The target was a MORN repeat protein from Neisseria bacilliformis.

Target sequence: MGLNAQNQLDGIYKDYYPDGSIKSISQYRNGKLDGEMRRFYPGGKPEYSVFFRNDQKHGSYKGWYRNGQLMFSTQNCNGRRCAPVLEYDEQGNLEMRQEFDDNGAFKRQQHYDPQGRPHGLEIFGLYRDGRPVLNKEGKVMMDCTVQWKHGVKDGDETHYKDRPKSGKQRVDYVIKWQDGQQLPR

Starting minibinder sequence: MSDSDSDDDERSKAEFRLEMWLENFGGTSKSELPDEQIEEFVSVYKILRDKFGIDYSGVDLILS

In silico complex, binder last:
């Protein structure tokens, strides 16, 4: 790793674990992250790879289990998410998916069992007229959640009221499910 | 896989999950988040703090 004429980081920077094995490799241009950054587990196996442009994430962002199986994958475009976030278990089964709109705002999250069936919590971001409804911090508010068990709704489907930009979102109503069958309210 | 290999994977996964949660919901007061979002965050944060000794100063502001 070196410094340019303006005493800024420029070129490849490496960091090490106490045992001397590589911990990370980063690339800088004019003092800013630019190019691939890699992190390694102790012992040198790849942990994750993320691309930057001018200090912003831009390109692939992937991580791996120590056994080499993909743990997660997504893409960034000038600091914003521009692909789904995908997470996998150690056997390569898709475990979770997050979806975003064209501007990178959160739309939906779904969990899956090892057979690819909906399982666990599904979350929907609140949208009106195709636009996200944001709180004062600029984050998408929750529309509803659905509980799944091995491909069928099981548990609560919770719907939230509209609320002021500040204050906790309150439950509007709940639909209760058992093995895919709606229970009486 | 050994216990230390499993711990490394667990730490890495928890760190990624926390990063994603913070990008989606971070900076929002806990009084403004639904319980389900808070529970997801607490689950991941506790693993990092209690098992791996990794503490994020910015996270305290979310939980206060």

All structures and effects on binding were computed, and none was tested by experiment.

## Trial 1: D9N and E36D

Binder D9 lay against target Y41, Y65 and R66, near the like-charged E90, while binder E36 touched target L121 and hydrogen-bonded to Y160. Together, D9N and E36D were predicted to be neutral, so the starting design remained the running best. N9 removed the charge conflict but lost the hydrogen bond to Y41, and the shorter D36 reached only Y160. Small gains and losses may have cancelled.

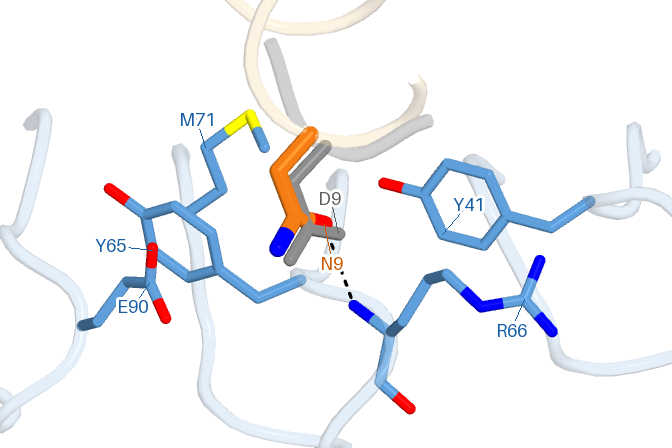
Binder D9N is shown near target Y41, Y65, R66 and E90, with the old side chain gray, the new one orange and target residues blue. Throughout, dashed lines are the polar contacts of just the one model drawn; the description keeps to bonds found in a majority of the models.

## Trial 2: D5E and E23Y

D5E and E23Y replaced binder acids that formed salt bridges, D5 with target R66 and E23 with target K57 and R81. The variant scored level with the running best and was not kept. E5 preserved its bridge. Y23 rested against target R80, R81 and F100 and hydrogen-bonded to the backbone of R81 and G104, perhaps only making up for lost charge pairing and neighboring contacts.

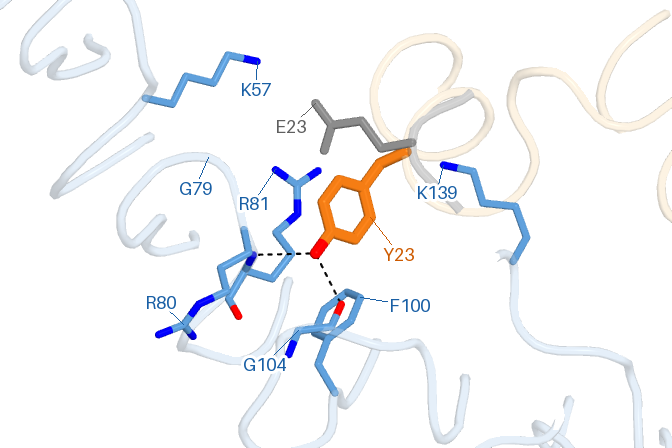
Binder E23Y is shown with target K57, R80, R81, F100 and G104.

## Trial 3: G27F and S31P

In the binder loop, G27 grazed target E137, and S31 shared a backbone hydrogen bond with target K168. Predicted affinity fell with G27F and S31P. P31 kept that bond, but F27 found no stable partner, and binder L22 and T28 lost their hydrogen bonds to target K139 and N135. Either replacement could have distorted the loop by restricting its backbone.

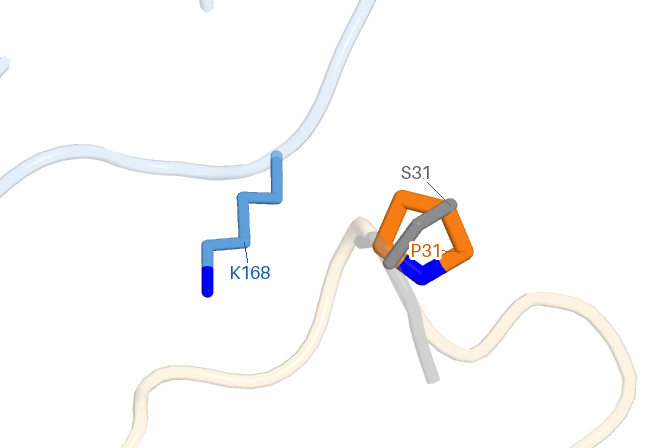
Binder S31P is shown beside target K168.

## Trial 4: K13Y and F16Y

Binder K13 contacted target Y65, M71 and E95, while binder F16 sat among target Y61, F72, V85 and E87. The K13Y and F16Y variant scored below the running best. Both tyrosines hydrogen-bonded to E87, but position 13 lost Y65 and the E95 salt bridge, and position 16 lost its packing against Y61 and V85. The new polar bonds were probably poor compensation.

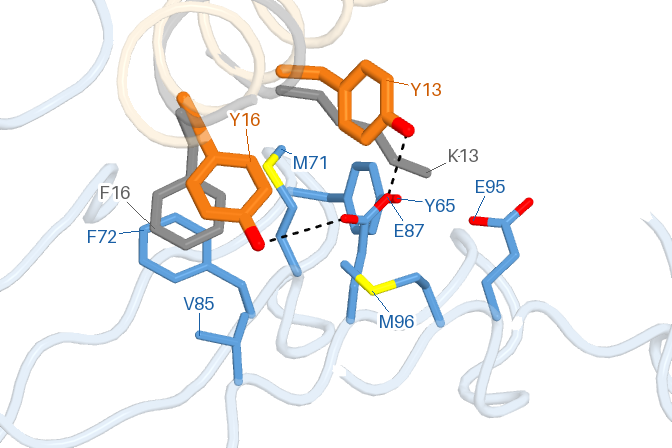
Binder K13Y and F16Y are shown with target Y65, M71, F72, V85, E87 and E95.

## Trial 5: E23L and E32V

E23L and E32V removed the binder charges that paired with target K57 and R81, and with K136, respectively. Predicted affinity was essentially unchanged, and neither was retained. L23 leaned on target R81 and V32 on target G167, suggesting that nonpolar contact could stand in for these salt bridges.

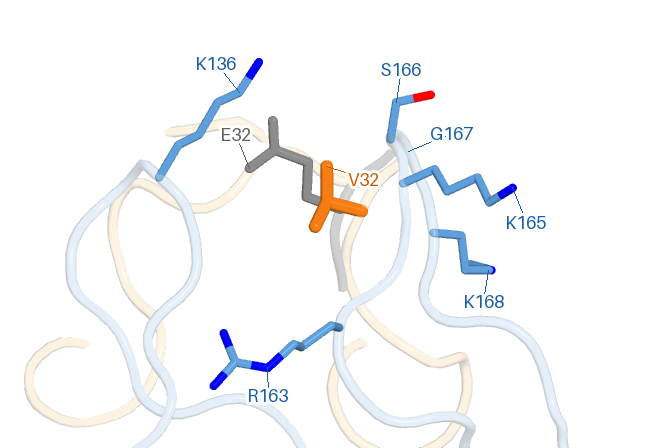
Binder E32V is shown near target K136, G167 and K168.

## Trial 6: E19Y and G27P

Binder E19 formed a salt bridge with target K57 and a hydrogen bond with Y61, and binder G27 lay at the edge of target E137. The combination of E19Y and G27P was predicted to be deleterious. Y19 still contacted K57 and Y61, P27 made only glancing contact, and binder E23 lost its salt bridges. As in trial 3, the loop may have needed glycine's flexibility, although the bulky tyrosine could also have been responsible.

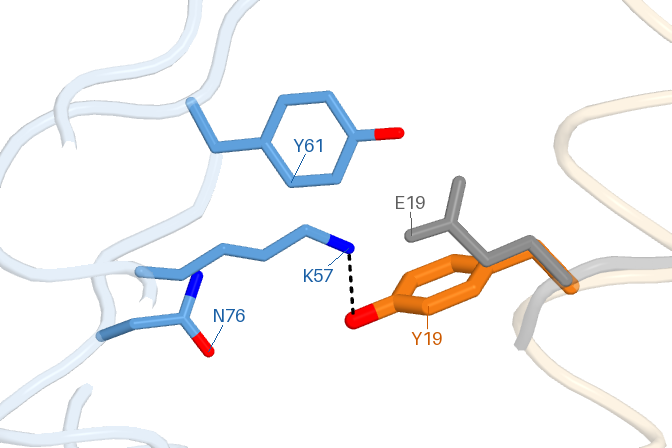
Binder E19Y is shown with target K57, Y61 and N76.

## Trial 7: D5N and E32D

D5N and E32D altered the binder's salt-bridge partners for target R66 and K136, respectively. The pair scored about the same as the running best and was set aside. N5 hydrogen-bonded to R66, while D32 kept its bridge and added contact with target G167. A charge at binder position 5 appeared dispensable.

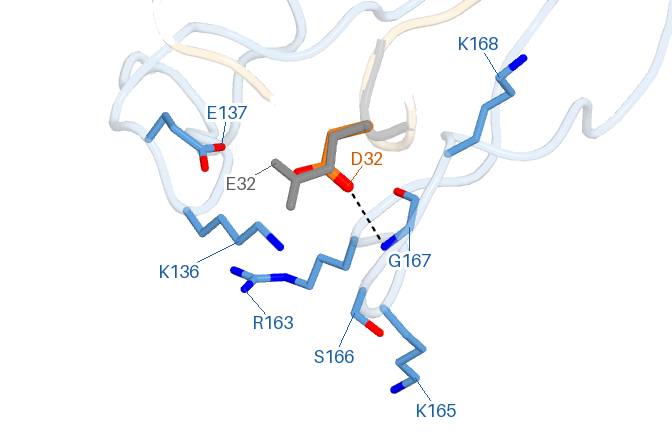
Binder E32D is shown near target K136, E137 and G167.

## Trial 8: D9N and S31D

Binder D9, beside target Y41, Y65 and R66, and binder S31, bonded to target K168, received the replacements D9N and S31D. The predicted effect was neutral, leaving the running best in place. N9 again lost Y41. D31 touched target G167 and kept the K168 bond, probably because that bond used only backbone atoms.

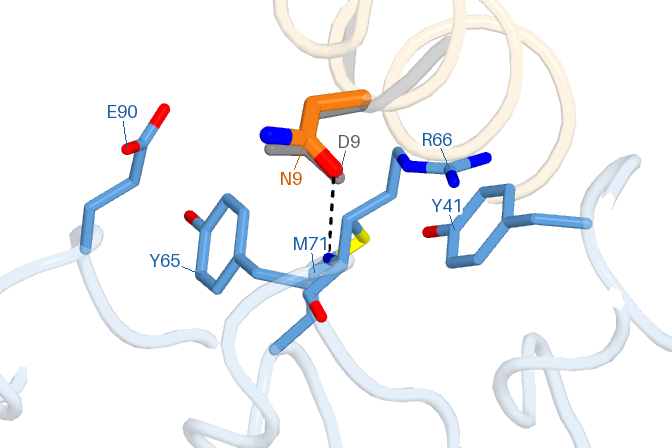
Binder D9N is shown among target Y41, Y65, R66 and E90.

## Trial 9: E15I and R17K

Binder E15 paired with target R39 but lay near the acidic E47, and binder R17 bridged target E87 and E95. With E15I and R17K, predicted affinity held steady, and the pair was dropped. I15 had no lasting target contact, and K17 paired only with E87. Relief of the repulsion from E47 may have offset the lost salt bridges.

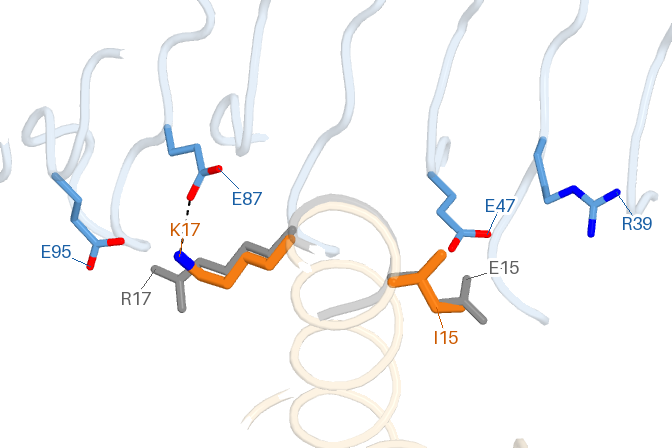
Binder E15I and R17K are shown with target R39, E47, E87 and E95.

## Trial 10: S12D and L33K

Binder S12 fitted against target Y41, E47 and M71, hydrogen-bonding to E47, while binder L33 only brushed target K168. After S12D and L33K, predicted affinity fell sharply. K33 gained a salt bridge with target E137, but D12 placed a negative charge beside E47, and binder R11 and E15 lost their bridges to target E47 and R39. Repulsion at this close-fitting site was the likeliest cause, though S12D was not tried alone.

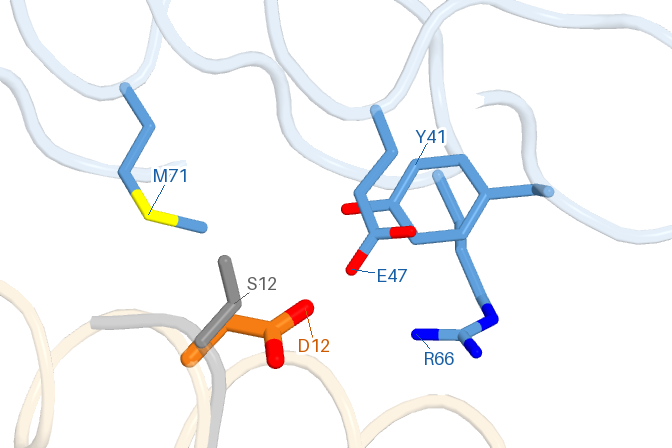
Binder S12D is shown with target Y41, E47 and M71.

## Trial 11: M20N and S29P

Binder M20 rested on target R81 and V85, whereas binder S29 had no consistent target contact. The M20N and S29P variant scored above the running best and took its place. N20 hydrogen-bonded to target R81 and Q98, and P29 lightly touched target E137. The amide may have suited those polar partners, and proline may have steadied the loop, but their contributions were not separated.

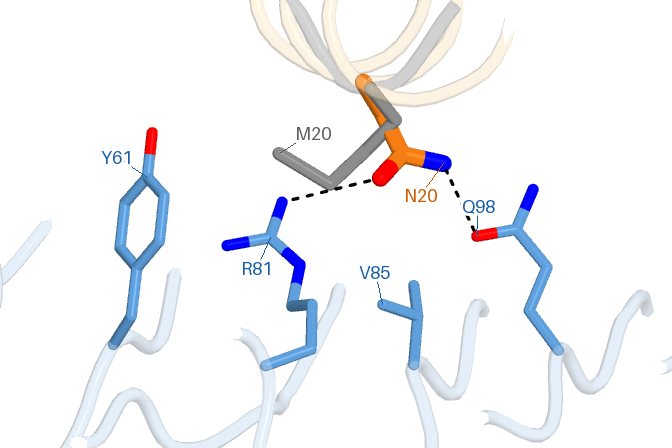
Binder M20N is shown with target R81, V85 and Q98.

## Trial 12: D8S and E32V

In the new running best, binder D8 lay against target Y41 and formed a salt bridge with R66, while binder E32 skimmed target N135, G167 and Q169. Combining D8S with E32V was predicted to be deleterious. S8 kept only Y41, V32 remained peripheral, and binder E36 lost target L121. Because E32V had been tolerated in trial 5, losing the R66 contact was the more plausible cause.

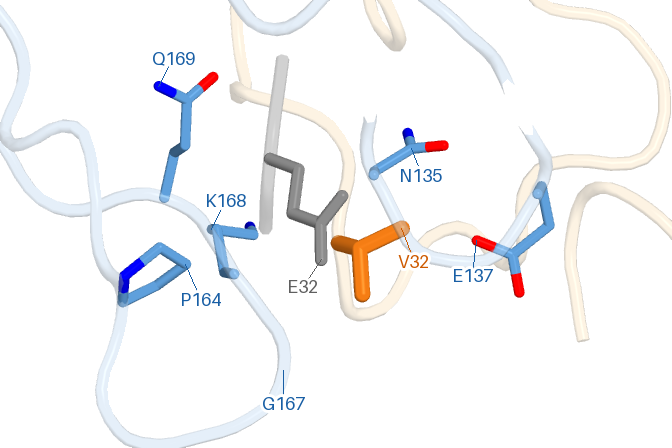
Binder E32V is shown near target N135, G167, K168 and Q169.

## Trial 13: D9N and S31E

D9N revisited the binder aspartate beside target Y41, Y65 and R66, and S31E replaced a serine now only loosely touching target G167, K168 and Q169. The variant scored on a par with the running best and was not adopted. N9 behaved as before, and E31 made little contact, apparently offering the target nothing new.

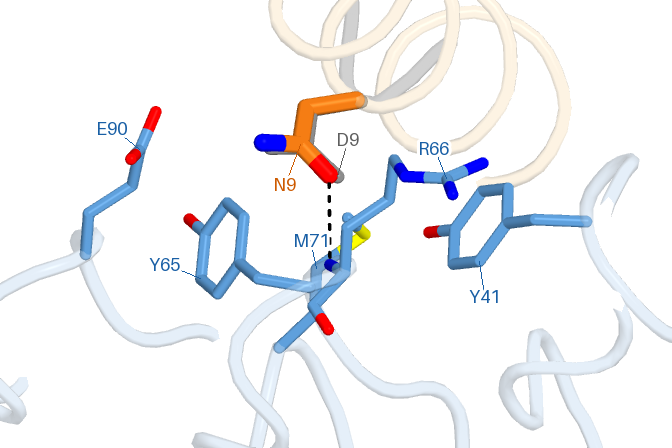
Binder D9N is shown beside target Y41, Y65, R66 and E90.

## Trial 14: E23Y and P34I

Binder E23 formed a salt bridge with target R81, and binder P34 lay on target M142 and Y160. Predicted affinity rose with E23Y and P34I, and both were carried forward. Y23 settled against target R80, R81 and F100, hydrogen-bonding to the backbone of R81 and G104. I34 kept proline's partners, and binder N20 gained contact with target V85. Tyrosine had made the same contacts without benefit in trial 2, so the gain may have depended on I34 or on the replacements from trial 11.

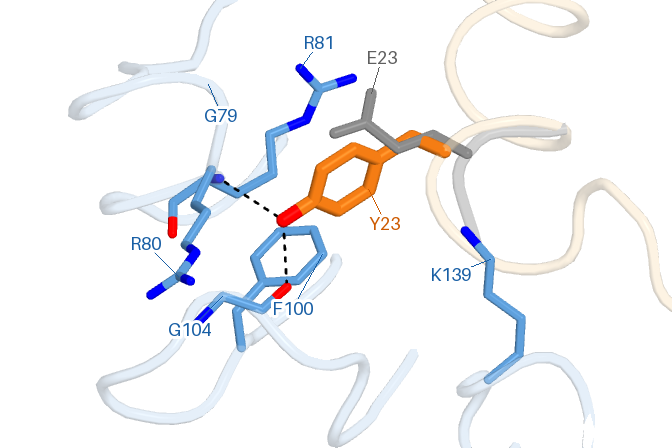
Binder E23Y is shown with target R80, R81, F100, G104 and K139.

## Trial 15: D5E and S31E

Binder D5 paired with target R66, and binder S31 once more shared a backbone hydrogen bond with target K168. D5E with S31E was predicted to be neutral and was not kept. Both interactions survived, suggesting that these sites accommodated longer side chains without profiting from them.

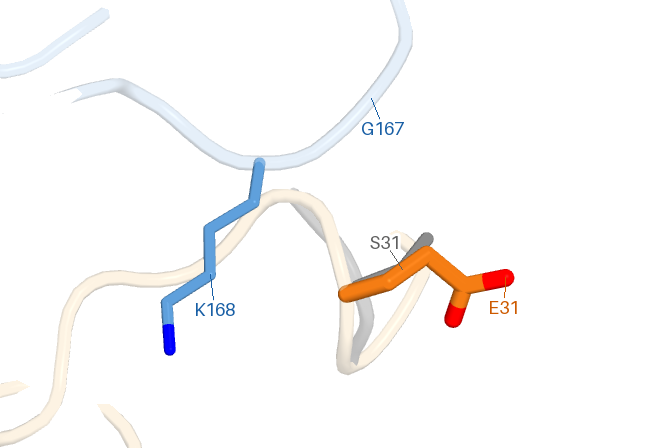
Binder S31E is shown beside target G167 and K168.

## Trial 16: F25W and S31E

F25W enlarged the binder ring lying against target F106 and M142, and S31E changed the residue bonded to the backbone of target K168. Predicted affinity neither rose nor fell appreciably, so the running best stood. W25 and E31 kept the same partners, and the larger ring seemed to find no useful extra surface.

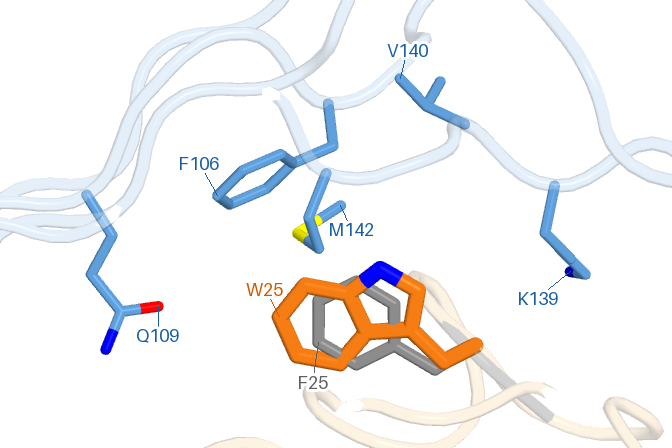
Binder F25W is shown with target F106, K139 and M142.

## Trial 17: D5E and S12A

Binder D5 bridged to target R66, while binder S12 touched target Y41 and hydrogen-bonded to E47. The D5E and S12A variant scored level with the running best and was passed over. E5 kept the bridge, and A12 nestled against target Y41, E47 and M71 without the hydrogen bond. Taken with trial 10, this suggested that a small, uncharged side chain mattered more than the hydroxyl.

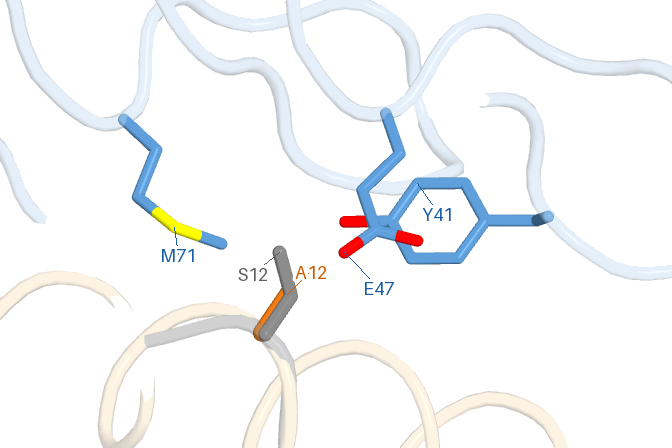
Binder S12A is shown with target Y41, E47 and M71.

## Trial 18: E19Q and E32A

Binder E19 formed salt bridges with target K57 and R81, and binder E32 sat near the like-charged target E137. Removing these charges through E19Q and E32A was predicted to be neutral, and the running best was retained. Q19 hydrogen-bonded to target Y61 instead, and A32 grazed target G167 and K168. The new bond and reduced repulsion may have balanced the lost bridges.

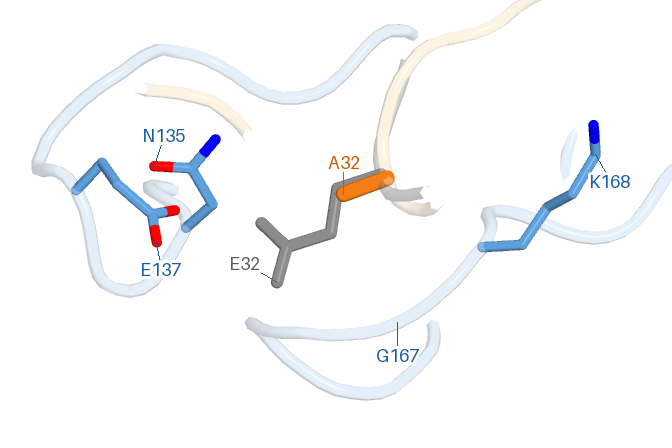
Binder E32A is shown near target E137, G167 and K168.

## The final design and the target's preferences

The best design overall came from trial 14. It carried M20N, E23Y, S29P and P34I, scored above the starting design, and had a confidently predicted interface.

Final minibinder sequence: MSDSDSDDDERSKAEFRLENWLYNFGGTPKSELIDEQIEEFVSVYKILRDKFGIDYSGVDLILS

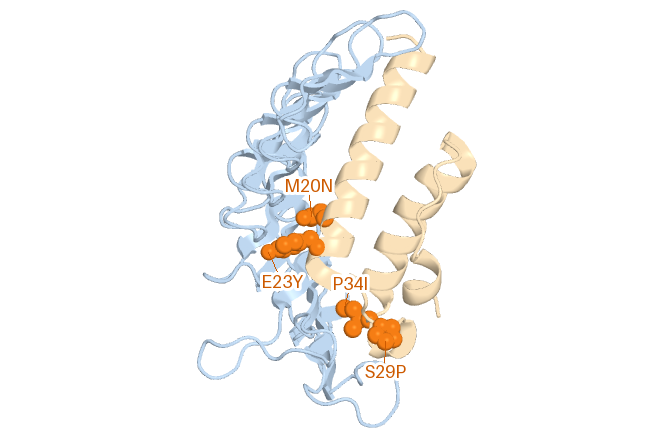
The whole final complex is shown with the target pale blue, the binder pale orange and the side chains that differ from the start as orange spheres.

The predictions favored an interface carried mainly by the binder's first helix. Its early turns suited an acid at position 8 for target R66, a small uncharged residue at 12 beside target E47, lysine at 13 for target Y65 and E95, and phenylalanine at 16 against target Y61, F72 and V85. Further along, the predictions favored asparagine at 20, bonded to target R81 and Q98, together with proline at 29. They also favored tyrosine at 23, against target R80, R81 and F100, together with isoleucine at 34 on target M142 and Y160. These gains were seen only as pairs.

Binder positions 5, 9, 15, 17, 25 and 36 tolerated the replacements tried, and 31 and 32 accepted several side chains, all without predicted gain. With the caution that every trial paired two replacements, the predictions argued against tyrosines at 13 and 16, losing the acid at 8, replacing glycine 27 with a bulky or rigid residue and, most strongly, placing an acid at 12.